The target was an imm11 family protein from Aurantimonadaceae, possibly a single domain of it.

Target sequence: MFEWVSEPNDDFGWHLGRGVRLTPDELPTHARLSTPFKTLPDFVRLPRAWGVTDAFRDKVEELEPGVHQFFPVTLLDPKGVPIEGARYSILNILNVVPAMDTELTRGNWIEPISPSAERIFEFAGGVNFHMVLRREVAGSLHLWRDALRPRSGVFFSDALGDWVKREKLKKLDTYRPIWAD

Starting binder: MRDAYYLADRKPKLFLSLSDGDYELEVYKVKDEDNGNLYAQIAIYKNGELVYYQLLPFSEFLSLIFRR

Co-folded model of the target and the binder:
């Protein structure tokens, strides 16, 4: 479990979830482990961010050159010492598109308790997960977030996701949304 | 083109799952990473279709269960 050493503002996580283009001074730079850890995953969960290895960055740049942002981040052990060989970047996904098909996805529009809040589409999870994606919206993308559910999760194409699974990101529980015809 | 992959930013933890006839109730424990608050994500399905969804502070959810 990581904690930020210092946060430059309260809003960076909100921006990362919505694909807002950022500058390096808008993001934290150092995260410290709060508990002992033997090995770091290639796709590591930082507070309100994903940290990714150079290998993942390079693969994304191969598939979608120049689209996303990667900001170097220093990972520290519990004693505050930089972890040897750990080269990670904060990932900012700039493809934010309304790819989820709200008619075919198992879910519903939820009325908020507060009258000033907008309705939110909630999709089923766990054993009831059944998400359908609009091919015309995201079928050519490799890495994106959904515009209807900012900060909920990350989508990979079959090509990127297959690569991720082969490169030993086995600790990541992924779901398999399907494409609408 | 094969199925896409979806990786949730947060991994909800199943707290409670019950079934009775056509209905299934699922409650997940969810942590809001922005403020650290815990929520109960409540979903009710009828024949596999989502018919109720609510997000309550987890302490409020527990109070409802134990206070009756």
């Amino acid at each position: 479990m990581f904690e930020w050493v210092s946060e430059p503002n309260d809003d960076f996580g909100w921006h990362l979830g919505r694909g807002v283009r950022l500058t390096p001074d808008e993001l934290p730079t150092h995260a410290r482990l709060s508990t002992p850890f033997k090995t770091l995953p290639d796709f590591v969960r930082l507070p309100r961010a994903w940290g990714v290895t150079d290998a993942f960055r390079d693969k994304v740049e191969e598939l979608e050159p120049g689209v996303h942002q990667f900001f170097p981040v220093t990972l520290l052990d519990p004693k505050g010492v930089p972890i040897e060989g750990a080269r990670y970047s904060i990932l900012n996904i700039l493809n934010v598109v309304p790819a989820m098909d709200t008619e075919l996805t198992r879910g519903n529009w939820i009325e908020p308790i507060s009258p000033s809040a907008e309705r939110i589409f909630e999709f089923a999870g766990g054993v009831n997960f059944h998400m359908v994606l609009r091919r015309e919206v995201a079928g050519s993308l490799h890495l994106w977030r959904d515009a209807l559910r900012p900060r909920s999760g990350v989508f990979f194409s079959d090509a990127l996701g297959d690569w991720v699974k082969r490169e030993k990101l086995k600790k990541l529980d992924t779901y398999r949304p399907i494409w609408a015809d | 083109m094969r199925d896409a992959y979806y990786l949730a930013d947060r991994k909800p933890k199943l707290f409670l799952s019950l079934s009775d006839g056509d209905y299934e109730l699922e409650v997940y424990k969810v942590k809001d990473e922005d403020n650290g608050n815990l929520y109960a994500q409540i979903a009710i399905y009828k024949n596999g279709e989502l018919v109720y969804y609510q997000l309550l502070p987890f302490s409020e959810f527990l109070s409802l269960i134990f206070r009756r």

All structures and binding changes were computed, and none was confirmed by measurement.

## Mutant 1: D9Q, Y28D

With D9Q and Y28D, the predicted binding outlook was negative, and the starting design was kept. In the binder's first strand, D9 had made a salt bridge with target R145 and a hydrogen bond with target W50. Binder Y28, in the second strand, had only grazed the target. The mutant could not be placed reliably, so its contacts offered no explanation.

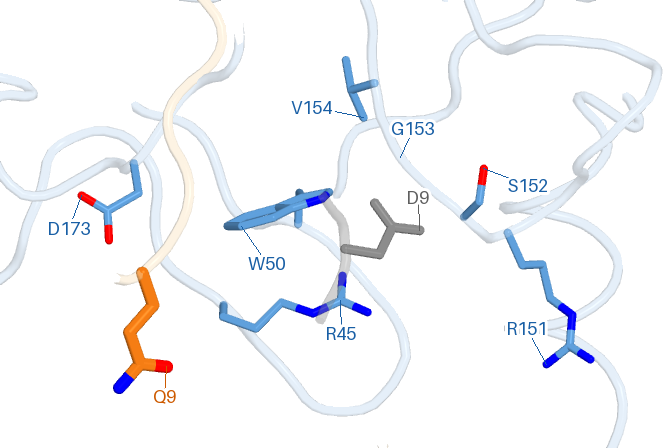
D9Q laid onto the earlier pose near target R45, W50 and S152, with the old side chain gray, the new one orange and target residues blue. Each close-up shows one of several predicted models, with close polar atoms joined by dashes; the text counts only contacts that most of the models share.

## Mutant 2: D3K, Y6F, Y53F, L55I

Introducing D3K, Y6F, Y53F and L55I gave tighter predicted binding, making this the best design so far. In the binder's first strand, F6 gave up the tyrosine's hydrogen bond to the target S152 backbone, but stayed among target F123, F155 and Y175 and added F129. This aromatic pocket plausibly suited a plain ring.

In the fourth strand, I55 newly packed against target E122 and F123 and made a backbone hydrogen bond to N108. F53 left target I110 and E122 for R106, A124 and N128. K3, in the N-terminal loop, kept the aspartate's contacts. No substitution could be credited alone.

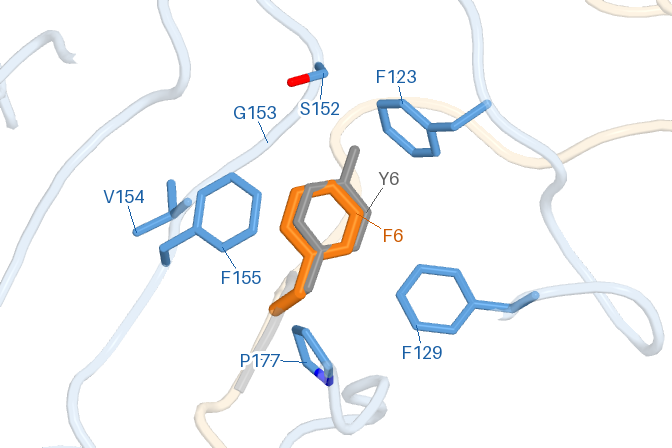
Y6F with target F123, F129, S152 and F155.

## Mutant 3: K3D, D9N, Q41D, A43D

The complex bearing K3D, D9N, Q41D and A43D was predicted to be looser than with the best design so far, and the mutant was dropped. Binder N9 lost the aspartate's bonds to target R145 and W50, though it hydrogen-bonded to R45. In the third strand, D41 still reached the target G125 backbone but not F123 or A124, while D43 gained a hydrogen bond to target N128. Position 3 kept its contacts. The losses may have outweighed the gains.

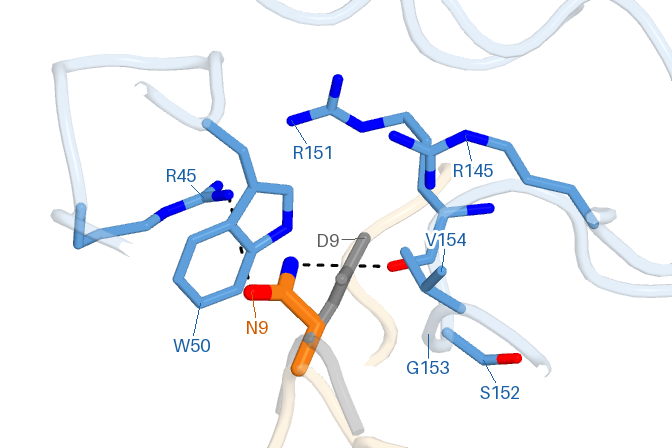
D9N with target R45, W50, R145 and S152.

## Mutant 4: Q41E, I55M

Computed against the best design so far, Q41E with I55M was negative for binding and was not kept. Binder E41 gained a salt bridge with target R151 but lost the glutamine's contacts with F123 and A124. Binder M55 rested only on target E122, losing F123 and N108. Both withdrew from target F123, which may have cost more than the new charge pair supplied.

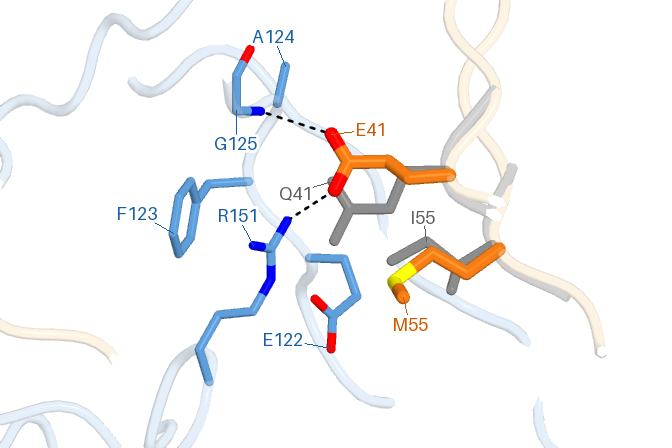
I55M and Q41E near target E122, F123 and R151, with the old binder laid onto the new pose.

## Mutant 5: D32S, D34E

The predicted outlook for D32S with D34E was negative, so neither was carried forward. At the end of the binder's second strand, S32 lost the salt bridge to target R149. In the following loop, E34 kept target W14 and R18 but lost R151. Removing one carboxylate and moving another outward probably matched these arginines less well.

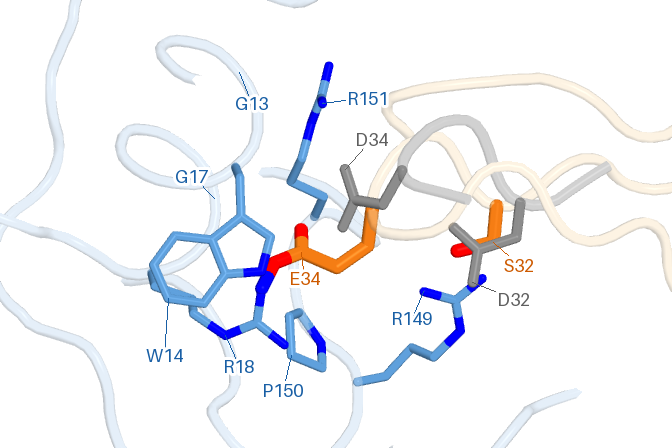
D34E and D32S with target W14, R18, R149 and R151.

## Mutant 6: P57Y

Introducing P57Y gave far tighter predicted binding, and it became the best design so far. The proline, in the binder's fourth strand, had made no lasting target contact. Tyrosine packed against target I110 and I113 and hydrogen-bonded to the E111 backbone. Its ring probably paid off by covering these hydrophobic side chains, and replacing a proline may also have steadied the strand.

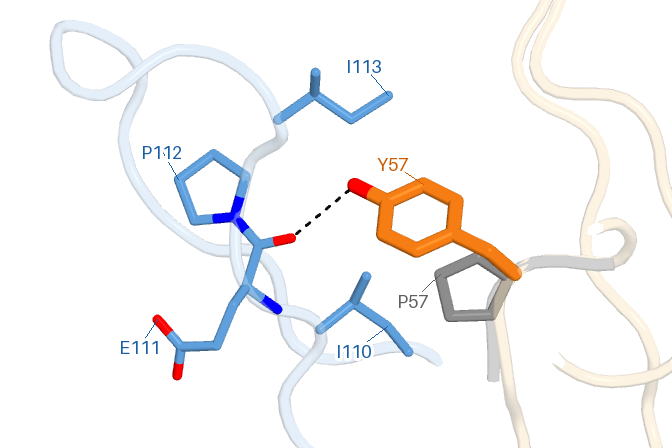
P57Y with target I110, E111 and I113.

## Mutant 7: R2A, Y5S, F6W, Y39E

The complex bearing R2A, Y5S, F6W and Y39E was modelled as looser than with the best design so far, which stayed in place. In the binder's N-terminal loop, A2 lost the salt bridge to target D162. S5 kept its strand pairing with target F156 and bonded to R176, but gave up the tyrosine's broad contact with D158, G161, D162 and K165. W6 remained in the aromatic pocket, while third-strand E39 put a negative charge beside target E122. Lost contacts and repulsion could both have contributed.

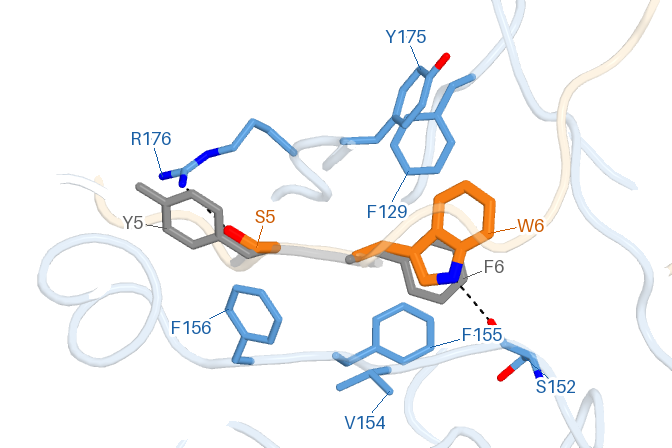
F6W and Y5S with target F129, F155, F156 and R176.

## Mutant 8: D9R, E33L

Computed against the best design so far, D9R with E33L was positive for binding, and both were carried forward. Binder R9 lost the salt bridge to target R145 and packed against R45 and W50, despite sharing R45's charge. In the loop, binder L33 lost a backbone hydrogen bond to target R151, while binder R10 gained contact with target F123.

Arginine's flat end can stack on aromatic rings and other arginines, which might explain why it fared differently from glutamine and asparagine. However, all were tested alongside other substitutions, and the contacts did not clearly explain the gain.

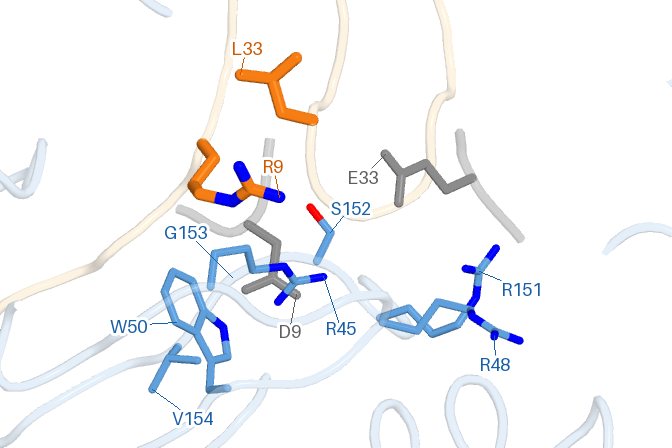
D9R and E33L with target R45, W50 and R151.

## Mutant 9: R2V, A4Y, Y5Q, F6L

For R2V, A4Y, Y5Q and F6L together, the predicted outlook was strongly negative, and the mutant was discarded. Binder V2 lost the salt bridges to target D158 and D162. Y4, Q5 and L6 only brushed the target, without the former backbone pairing to its P177, F156 and Y175. The segment seemed to have come loose, perhaps because its anchoring side chains were replaced while a bulky ring took the place of alanine.

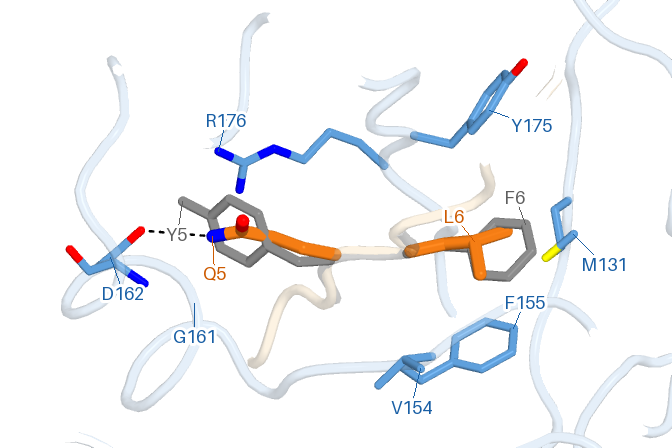
Y5Q and F6L with target F155, D162, Y175 and R176.

## Mutant 10: N35D

Introducing N35D gave far looser predicted binding, and it was not kept. The binder's loop asparagine had packed against target R151, but aspartate found no stable partner despite the complementary charge. Binder R9 and R10 also lost contacts. Extra negative charge near binder D32 and D34 may have disturbed the loop, although the contacts did not establish this.

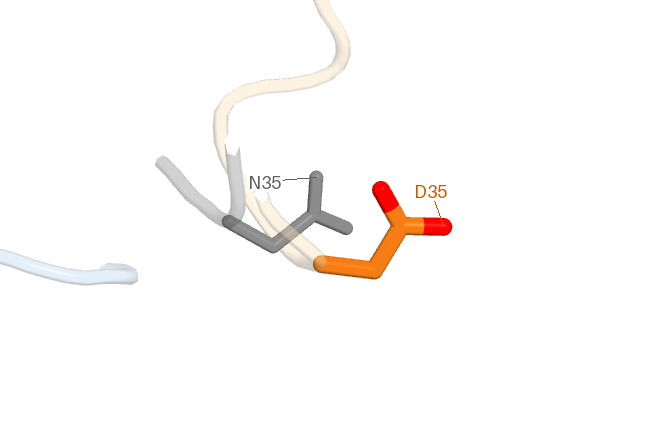
N35D with the old binder laid onto the new pose and no target residue close enough to be drawn.

## Mutant 11: Q41N

The complex bearing Q41N was predicted to be about as tight as with the best design so far, which was retained. The shorter amide lost the hydrogen bond to the target G125 backbone and only skimmed F123, A124 and G125. That bond apparently contributed little in this design.

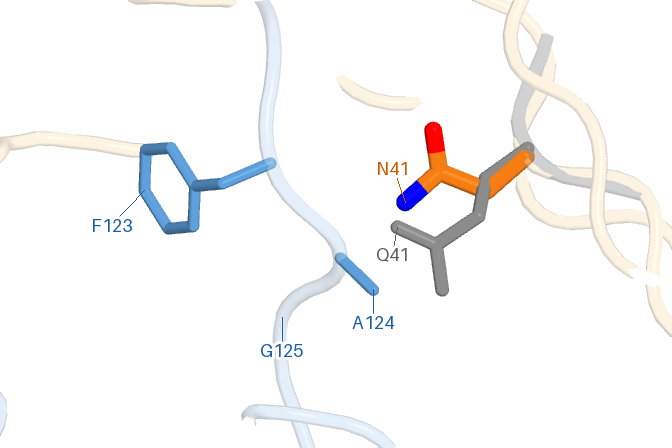
Q41N with target F123, A124 and G125.

## Mutant 12: R2K

Computed against the best design so far, R2K was strongly negative for binding and was dropped. Binder K2 still touched target D158 and kept a backbone hydrogen bond to W179, but the salt bridges to D158 and D162 were gone. Positive charge alone seemed insufficient, probably because arginine's broad guanidinium group can span neighboring carboxylates better than lysine's amine.

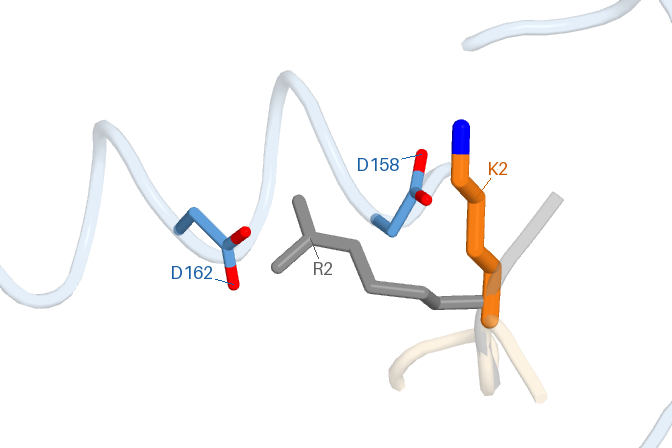
R2K with target D158 and D162.

## Mutant 13: R2H

The predicted outlook for R2H was strongly negative, so arginine was kept. Histidine hydrogen-bonded to target D158 but replaced neither salt bridge, and binder M1 lost target G139 and W179. A shorter, mostly neutral side chain apparently could not hold the N-terminus as firmly.

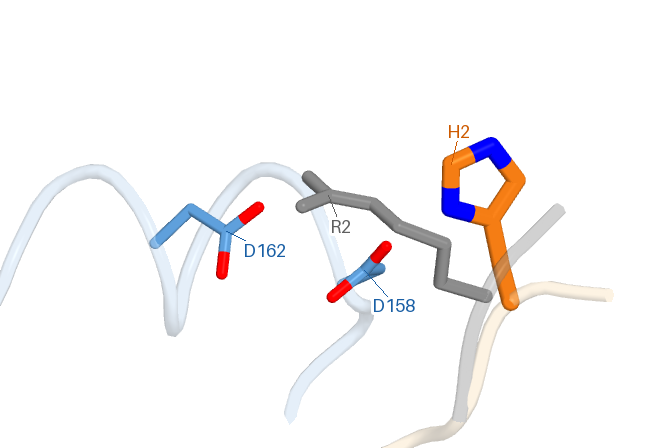
R2H with target D158 and D162.

## Mutant 14: R2N

Introducing R2N gave far looser predicted binding, and it was not carried forward. Asparagine made only a backbone hydrogen bond with target W179, and binder M1 lost target R135, G139 and W179. Like every other replacement tried here, it failed to reproduce arginine's salt bridges.

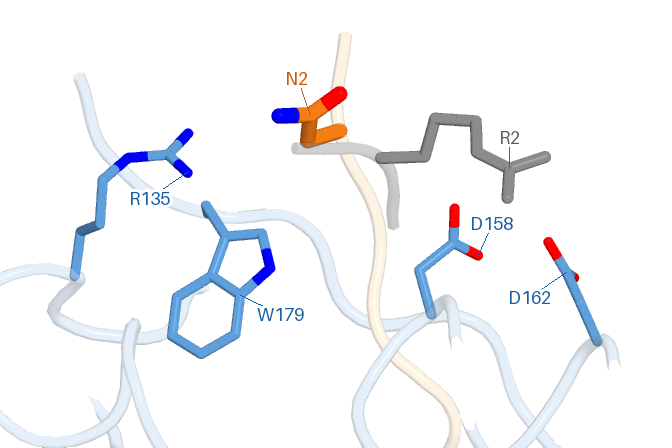
N2 in place of R2, with target R135, D158, D162 and W179.

## Mutant 15: Y5T, L50R

The complex bearing Y5T and L50R was predicted to be far looser than with the best design so far, and neither was kept. Like serine, binder T5 preserved the pairing with target F156 and bonded to R176, but lost D158, G161, D162 and K165. In the binder's fourth strand, R50 gained a hydrogen bond to target N128 but brought positive charge against target R106. Either the missing ring or the repulsion could have been responsible.

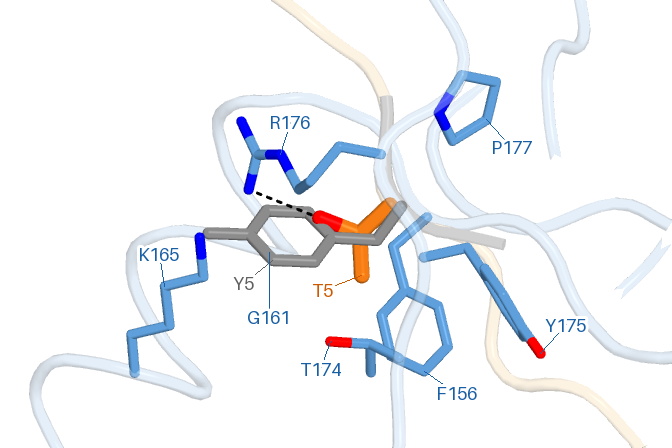
Y5T with target F156, G161, K165 and R176.

## The final design and the target's preferences

Mutant 8 was the best overall, with a confidently modelled interface and far tighter predicted binding than the start. It carried D3K, Y6F, D9R, E33L, Y53F, L55I and P57Y.

Final binder: MRKAYFLARRKPKLFLSLSDGDYELEVYKVKDLDNGNLYAQIAIYKNGELVYFQILYFSEFLSLIFRR

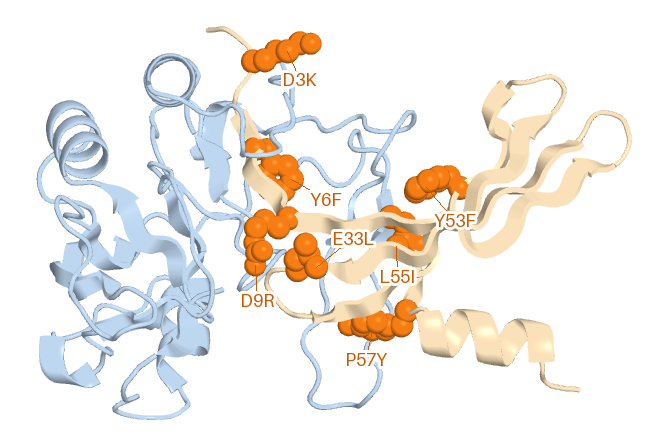
The whole final complex, with the target pale blue, the binder pale orange and side chains that differ from the start as orange spheres.

The predictions favored a binder whose residues 4 to 7 paired, backbone to backbone, with target V154, F156, Y175 and P177. Arginine at binder position 2, bridging target D158 and D162, was the clearest requirement. Tyrosine at 5 was favored for covering the surface from target F156 to K165, and phenylalanine at 6 suited the pocket of target F123, F155 and Y175, though neither was tested alone.

The clearest single gain came from tyrosine at binder position 57, against target I110 and I113. The favored design also had isoleucine at 55 beside target F123, arginine at 9 against target R45 and W50, aspartates at 32 and 34 facing target arginines, and a neutral asparagine at 35. Position 41 tolerated either amide.

The predictions argued against replacing binder R2, even with lysine, and against aspartate at 35. Less certainly, because the substitutions came in groups, they disfavored smaller side chains at binder position 5, acids at 41, and like charges at binder positions 39 and 50 facing target E122 and R106.